# Side-chain preferences of a minibinder against RecX

The target was the regulatory protein RecX from Nitrospinaceae.

Target sequence: MWIWGMRVNPLNPKAKNPPRPRPPDRPAMPPEEEVQQARSLAYRYLSYRDRSERETADHLRKKGLDEVVVQETLRYLKEANYLDDRRFAEHWARTRAENKQFGKYRLRQELVGKGLTQDLIDETLDALFDTVREIDLARACVEKKLRSMQDLDPDKKKRRLTGLLQRKGFSSHIIYQVLD

Starting binder sequence: QFALFFKDPEERRYFLAFQEFLDLNGLGPSDPPQLDEDSLEEFRSILEEIREENKEEEEEEEE

Modelled complex:
Amino acid sequence: MWIWGMRVNPLNPKAKNPPRPRPPDRPAMPPEEEVQQARSLAYRYLSYRDRSERETADHLRKKGLDEVVVQETLRYLKEANYLDDRRFAEHWARTRAENKQFGKYRLRQELVGKGLTQDLIDETLDALFDTVREIDLARACVEKKLRSMQDLDPDKKKRRLTGLLQRKGFSSHIIYQVLD
Amino acid sequence: QFALFFKDPEERRYFLAFQEFLDLNGLGPSDPPQLDEDSLEEFRSILEEIREENKEEEEEEEE
């Protein structure tokens, strides 16, 4: 592993610095301390995967941070490129299409749920489907499902596959093309 | 840029553990870290906490 020329081999975890205590019930703690707490929480949240700005804001709010600190932290994370909704949308949409074989309607639904703007979502999906054919995703979905599908009569297979493709967010036009 | 840096999930965990370590010790990205035993133990502790938190989130995502 290569990070800043640093090679790291985990051994025994020992806490040299105790975890930061929860904020007290009194007036807000010093801004520097709450900012440091917010950044640590954000780094941990981002350690699992890329996140949208809204996902990160909601996460920090759930941790009880003051809204001024949340907004300052988001500004810092954006300036440092730890957050970038355009990058997030592009990667999320492509990964979900490739790994889950989601169609355009499902991808839109997911990106809305991540708090992205309609203009960014439109741009993202247009760019994705300039390089990936939605019908090819639907075909991959059917091929994958057929490998695990019981031997059913053709009409029952078609109904089962239609339902699957609808849940994956493919249009009726795409579904017709793939199944007939 | 960030996505290109983290092809391997473990590389991502190491990078962000290191960022937290630097931040907690008042170091910037260009500051050389101290390589003493206490600093290495602190980094390892942060990394293990991150690994456990990632494992918990992965389990919550799976049905």
């Amino acid at each position: 592993m290569w990070i800043w020329g640093m090679r790291v081999n985990p051994l025994n975890p020992k806490a040299k610095n105790p975890p930061r205590p929860r904020p007290p019930d009194r007036p807000a703690m010093p801004p520097e301390e709450e900012v440091q707490q917010a950044r640590s929480l954000a780094y941990r949240y981002l350690s699992y995967r890329d996140r949208s700005e809204r996902e990160t804001a909601d996460h920090l709010r759930k941790k009880g941070l003051d809204e001024v600190v949340v907004q300052e932290t988001l500004r810092y994370l954006k300036e440092a490129n730890y957050l970038d909704d355009r990058r997030f949308a592009e990667h999320w949409a492509r990964t979900r299409a490739e790994n889950k074989q989601f169609g355009k309607y499902r991808l839109r639904q997911e990106l809305v749920g991540k708090g992205l703007t309609q203009d960014l979502i439109d741009e993202t999906l247009d760019a994705l489907f300039d390089t990936v054919r939605e019908i090819d995703l639907a075909r991959a979905c059917v091929e994958k499902k057929l490998r695990s599908m019981q031997d059913l009569d053709p009409d029952k297979k078609k109904r089962r596959l239609t339902g699957l493709l609808q849940r994956k967010g493919f249009s009726s036009h795409i579904i017709y093309q793939v199944l007939d | 840029q960030f996505a290109l840096f983290f092809k391997d999930p473990e590389e991502r965990r190491y990078f962000l553990a290191f960022q937290e370590f630097l931040d907690l010790n008042g170091l910037g990205p260009s500051d050389p870290p101290q390589l003493d035993e206490d600093s290495l133990e602190e980094f390892r502790s942060i990394l293990e906490e991150i690994r456990e938190e990632n494992k918990e989130e992965e389990e919550e995502e799976e049905e």

All structures and outcomes described here were predicted by a model, and none was measured experimentally.

## The first helix and target residues Q36 to Y82

The first variant, D23I/L24H/E61M, replaced binder residues D23 and L24, which met target Q36 (D23 also touched Y43), and E61, which hydrogen-bonded to target Y48. The result was a predicted loss. The binder could not be placed reliably, and no single mutation could be blamed.

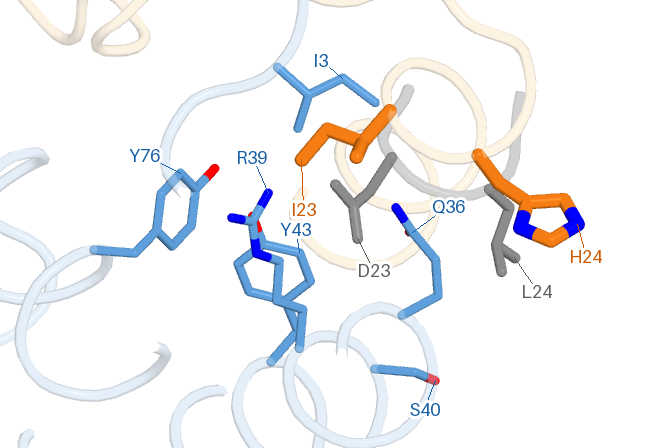
D23I and L24H near target Q36, R39 and Y43, with old side chains in gray, new ones in orange and target residues in blue. Here and below, any dashes link polar atoms that lie close in one sampled model; some don't hold up in repeat predictions, and the text doesn't count them.

E20D/F43W/L47D shortened a glutamate that lay against target S40 and formed a salt bridge with R44, and changed two binder residues without stable target contacts. It too gave a predicted loss, with no dependable pose. An aspartate in place of a helical leucine may have unsettled the binder's own fold.

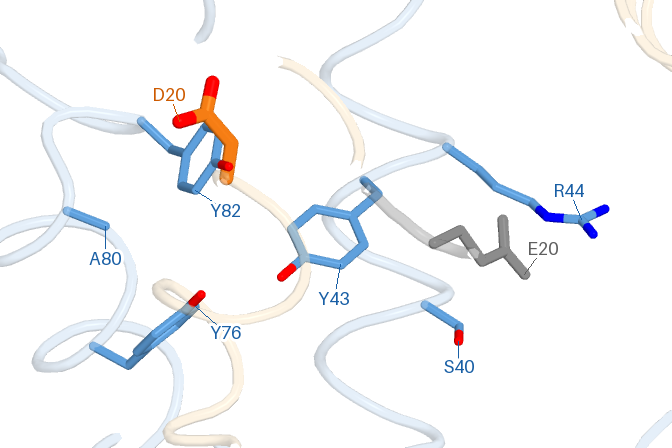
E20D laid onto the earlier pose, near target S40, Y43 and R44.

P9R/E20V/L24Y altered a proline with no lasting target contact, the same glutamate, and the leucine beside target Q36. A predicted gain made this the baseline, the design carried forward. In a shifted pose, binder R9 paired with target D50 and hydrogen-bonded to H91, V20 rested against target Y43 and R44, and Y24 hydrogen-bonded to R44. The new contacts apparently outweighed those given up, including the salt bridge from position 20, although their separate contributions were unresolved.

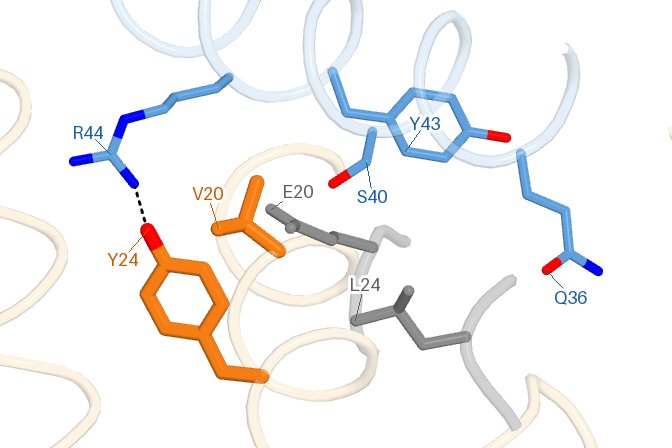
E20V and L24Y with target Q36, S40, Y43 and R44.

In F2K/L16I/E49D/E62K, binder F2 had grazed target A80, L16 had sat among target Y43, L46, S47 and Y82, and E49 and E62 had paired with target R44 and K100, respectively. The predicted loss was large and the pose uncertain. Isoleucine, which branches close to the backbone, may have fitted poorly, but the charge changes were also candidates.

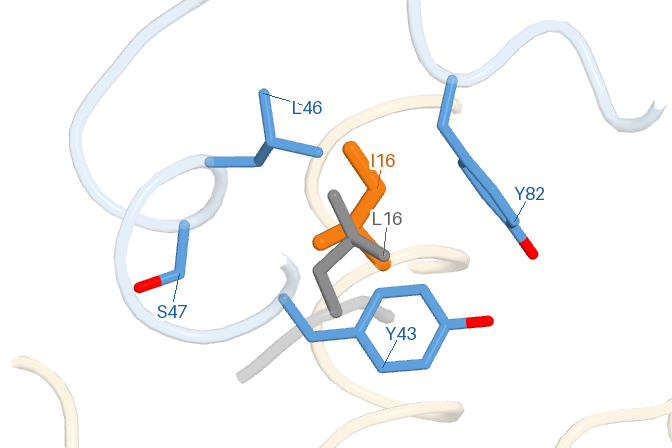
L16I among target Y43, L46, S47 and Y82.

L16M changed only the leucine within that cluster. It produced a large predicted gain and became the baseline. Methionine touched the same target residues, while the pose adjusted and binder R9 reached target Y48. Its flexible, unbranched side chain probably fitted this largely hydrophobic surface better.

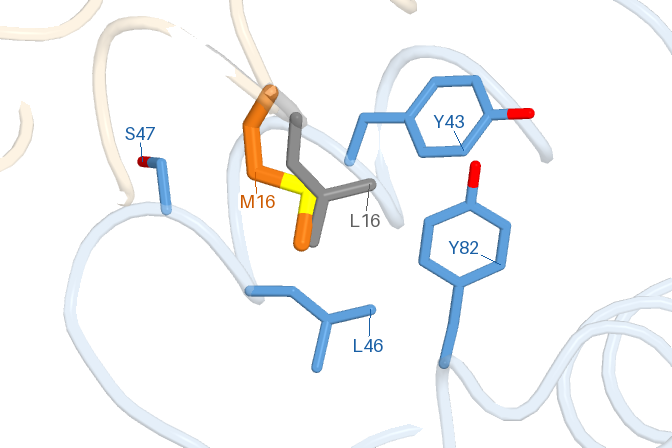
L16M among target Y43, L46, S47 and Y82.

F15H replaced the neighbouring phenylalanine, which leaned against target Y82. A large predicted loss followed. Histidine kept that contact and added a hydrogen bond to Y82, but the binder moved: its R12 lost the hydrogen bond to the target L46 backbone and approached the like charge of target R87. The nonpolar ring seemed more valuable than an extra polar bond.

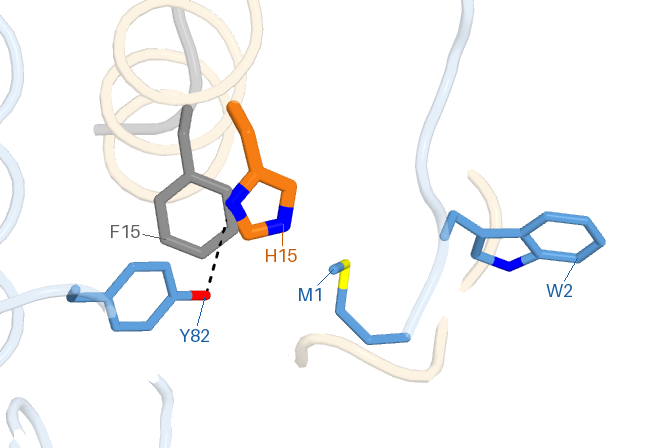
F15H near target M1, W2 and Y82, with the old binder laid onto the new pose.

## Contacts of both helices around target R44 and Y48

E49D/E53Q/E58R modified binder E49 and E53, both paired with target R44, and E58, which lay against target Y48. The prediction was essentially unchanged, and the baseline was kept. D49 preserved its salt bridge, Q53 still touched R44, and R58 remained against Y48. A new salt bridge between binder D23 and target R39 may have offset the one lost at position 53.

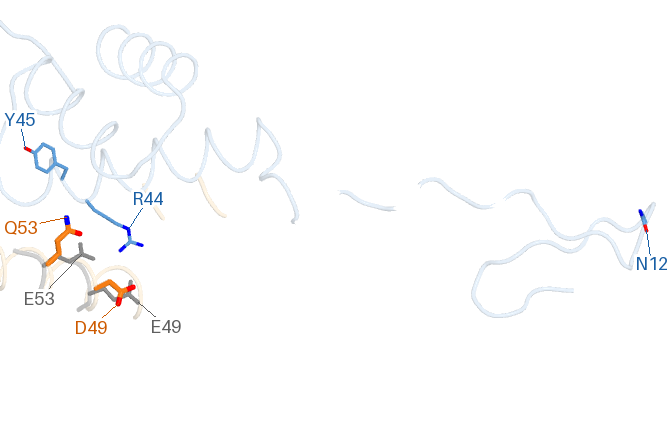
E49D and E53Q near target R44 and Y45.

F2Q/M16I/Q19Y/E58Q involved binder F2, whose backbone bonded to target N81; M16 in its cluster; Q19, which touched target Y43 and hydrogen-bonded to Y82; and E58 beside target Y48. This brought a large predicted loss and no trustworthy placement. Branching at position 16 or crowding at position 19 could have been responsible.

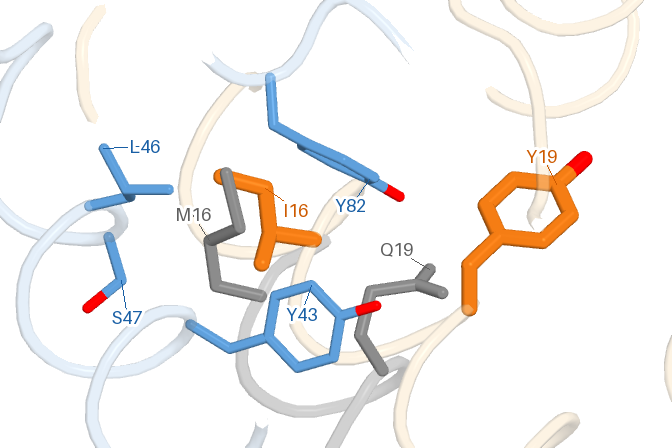
M16I and Q19Y with target Y43, L46, S47 and Y82.

R12Q/R13Y/Q19Y/E53D replaced binder R12, which hydrogen-bonded to the backbone of target L46 and R49 and paired with D50. It also changed R13, marginally in contact with target S47, Q19 beside target Y43 and Y82, and E53 opposite target R44. The predicted loss was again large, with the pose unresolved. Glutamine lacks arginine's reach and charge, a plausible but unisolated cause.

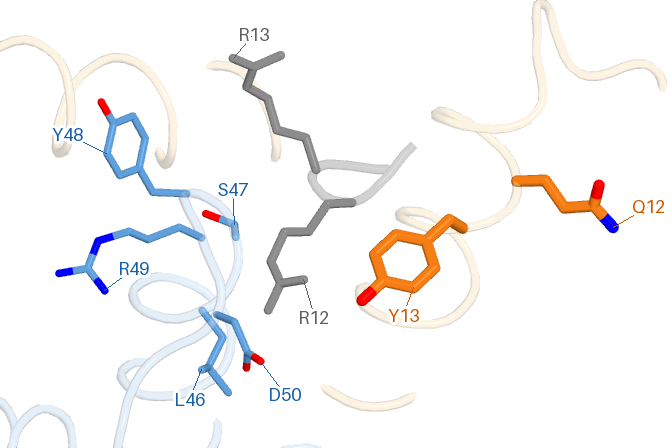
R12Q and R13Y laid onto the earlier pose, beside target L46 to D50.

L4E/M16I/E53Q/E61W altered binder L4 and M16, which both touched target Y82, along with the E53 salt bridge to target R44 and the E61 hydrogen bond to target Y48. The variant suffered a large predicted loss and could not be positioned with confidence. Isoleucine at position 16 was once more suspect, though it was never tested alone.

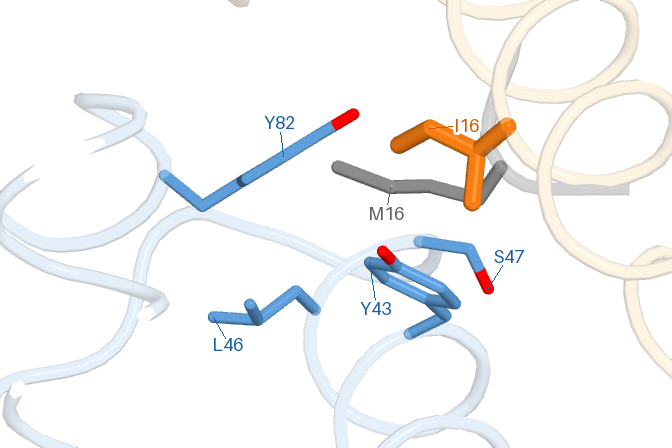
M16I among target Y43, L46, S47 and Y82.

In Y24M/E53I/E57K/E61A, binder Y24 and E53 had bonded to target R44, E57 had touched target Y48 and paired with R51, and E61 had bonded to Y48. Together the mutations caused a large predicted loss, leaving no credible pose. Removing so many polar partners from an arginine-rich surface, while adding a lysine, probably spoiled the charge complementarity.

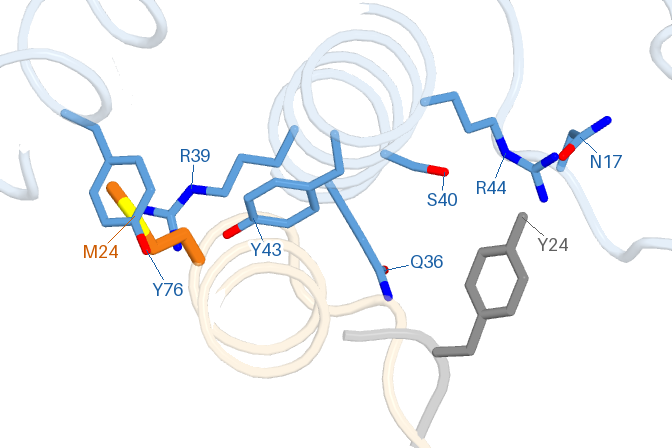
Y24M laid onto the earlier pose, near target S40, Y43 and R44.

F2L/F15L/D23S/E61H changed binder F2 at target N81, F15 at target Y82, D23, which brushed target Q36, R39 and Y43, and E61 at target Y48. The outcome was a large predicted loss. In the shifted pose, S23 bonded to the target Q36 backbone, but L15 scarcely reached Y82, and L2 and H61 had no persistent contacts. The new bond apparently could not make up for the weakened contacts elsewhere.

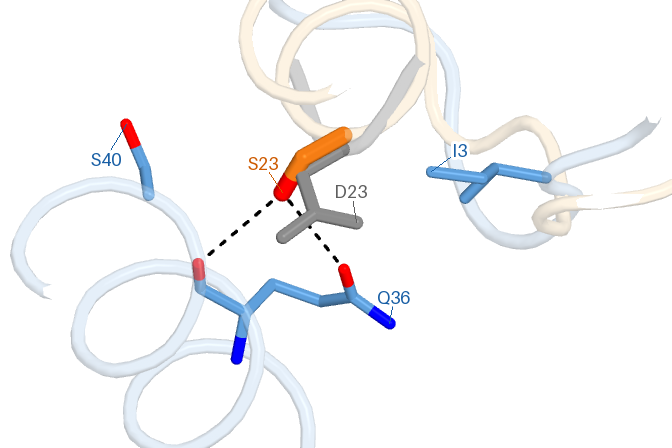
D23S near target I3, Q36 and S40, with the old binder laid onto the new pose.

## The target segment from Y45 to R51

R12K exchanged only the arginine that bonded to the backbone of target L46 and R49 and paired with D50. Although the charge was conserved, the predicted loss was large and no reliable pose emerged. Arginine's flat guanidinium group can donate hydrogen bonds to several carbonyls in a geometry that lysine probably could not reproduce.

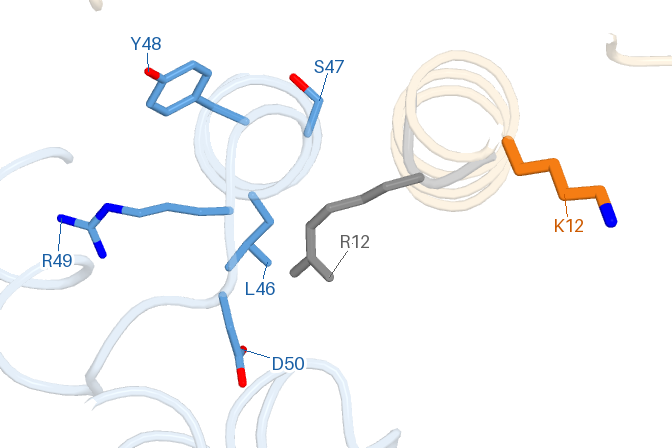
R12K laid onto the earlier pose, beside target L46 to D50.

R12N/E49T/E57I replaced that arginine together with the glutamates paired with target R44 and R51. Another large predicted loss resulted, and the binding mode was undetermined. Asparagine was probably too short to take over from arginine, though the removed acids may also have mattered.

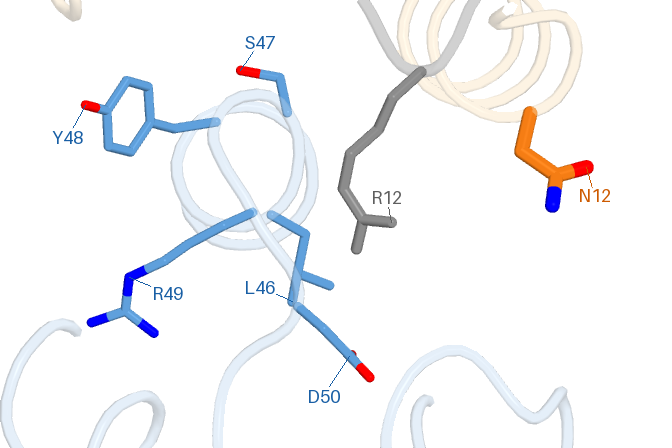
R12N laid onto the earlier pose, beside target L46 to D50.

E58K reversed the charge of a binder residue lying against target Y48. On its own it led to a large predicted loss, without a convincing pose. Since arginine had been tolerated here alongside E49D/E53Q, positive charge was not a sufficient explanation, and the contacts offered no other.

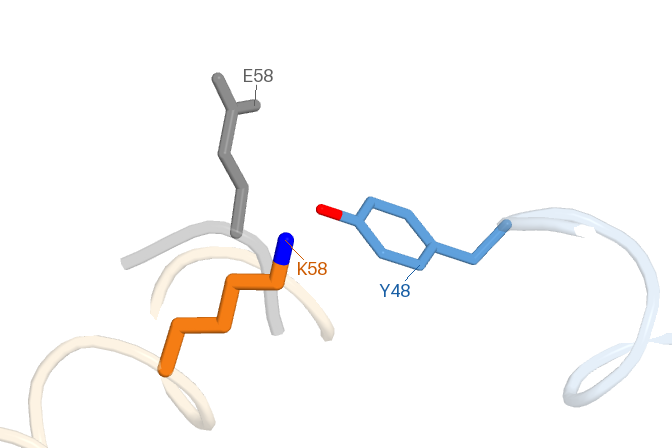
E58K laid onto the earlier pose, beside target Y48.

E61V shortened the glutamate that lay against target Y48 and hydrogen-bonded to it. The model returned a predicted loss. The pose moved and valine made only glancing contact with the tyrosine, suggesting that the position benefited from glutamate's reach and perhaps its charge.

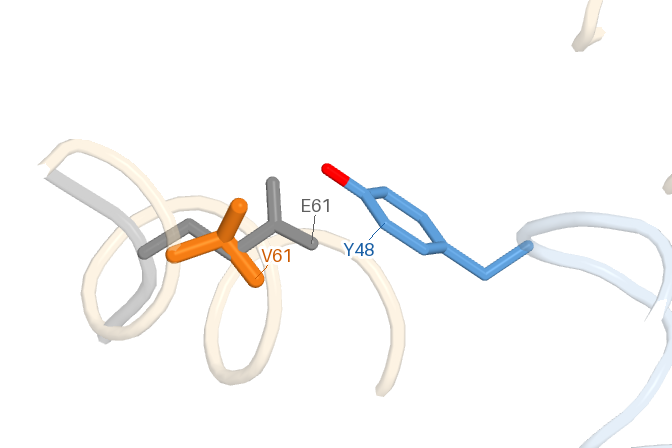
E61V beside target Y48, with the old binder laid onto the new pose.

F6E/R13Q/Q19M/E57M changed binder F6, which had no stable target contact, R13 at the edge of target S47, Q19 at target Y43 and Y82, and E57 at target Y48 and R51. The combination yielded a predicted gain and became the baseline. E6 and Q13 remained peripheral, M19 lay against target Y43, and M57 spanned target Y45 and Y48. As the pose shifted, binder M16 left target Y82, D23 paired with target R39, and E61 traded its hydrogen bond to Y48 for a salt bridge with target R51. Broader tyrosine coverage with continued charge pairing may explain the gain, but no mutation was isolated.

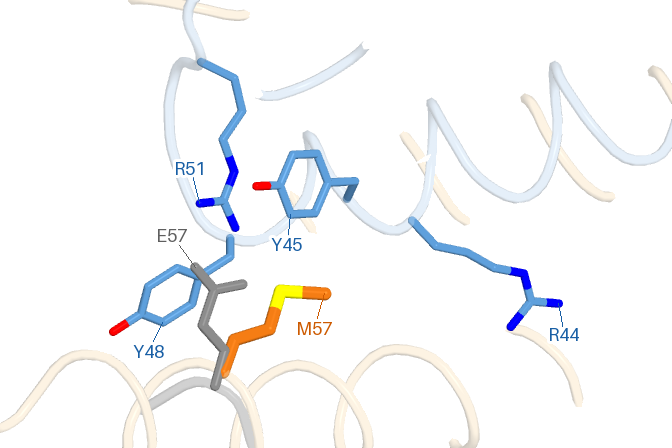
E57M near target R44, Y45, Y48 and R51, with the old binder laid onto the new pose.

## The interface as a whole

The best design combined P9R/E20V/L24Y, L16M and F6E/R13Q/Q19M/E57M. It represented a large predicted gain over the start, and its interface was modelled with confidence.

Final binder sequence: QFALFEKDREERQYFMAFMVFLDYNGLGPSDPPQLDEDSLEEFRSILEEIREENKEMEEEEEE

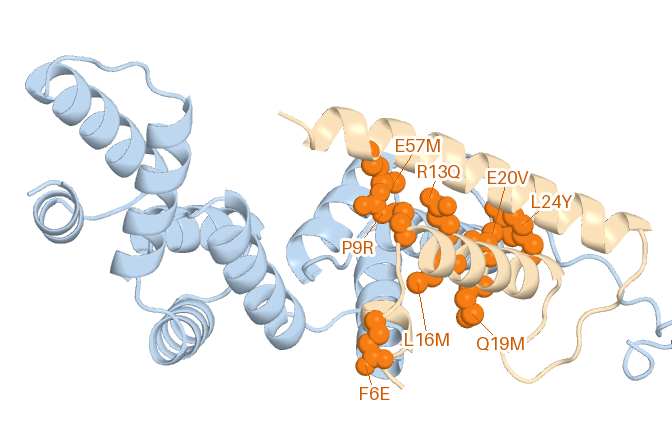
The final complex, with the target in pale blue, the binder in pale orange and side chains that differ from the start as orange spheres.

The predictions favored nonpolar side chains against the target's tyrosines, flanked by acids facing its arginines. Single mutations gave the firmest guidance: arginine at binder position 12 for the backbone of target L46 and R49, phenylalanine at 15 for target Y82, methionine at 16 for target Y43, L46 and S47, and glutamate at 58 and 61 beside target Y48.

With less certainty, they favored binder M19 and V20 against target Y43, Y24 at target S40, and R9 and M57 against target Y48. The best design also retained binder N54, hydrogen-bonded to target S47, and acids at positions 23, 49 and 53 facing target R39 and R44, although D49 and Q53 were tolerated in one combination.

The predictions argued against lysine at binder positions 12 and 58, histidine at 15 and valine at 61. Isoleucine at 16, tyrosine at 19 and the simultaneous removal of several acids from the arginine-rich surface also appeared unfavorable, though only in combined variants.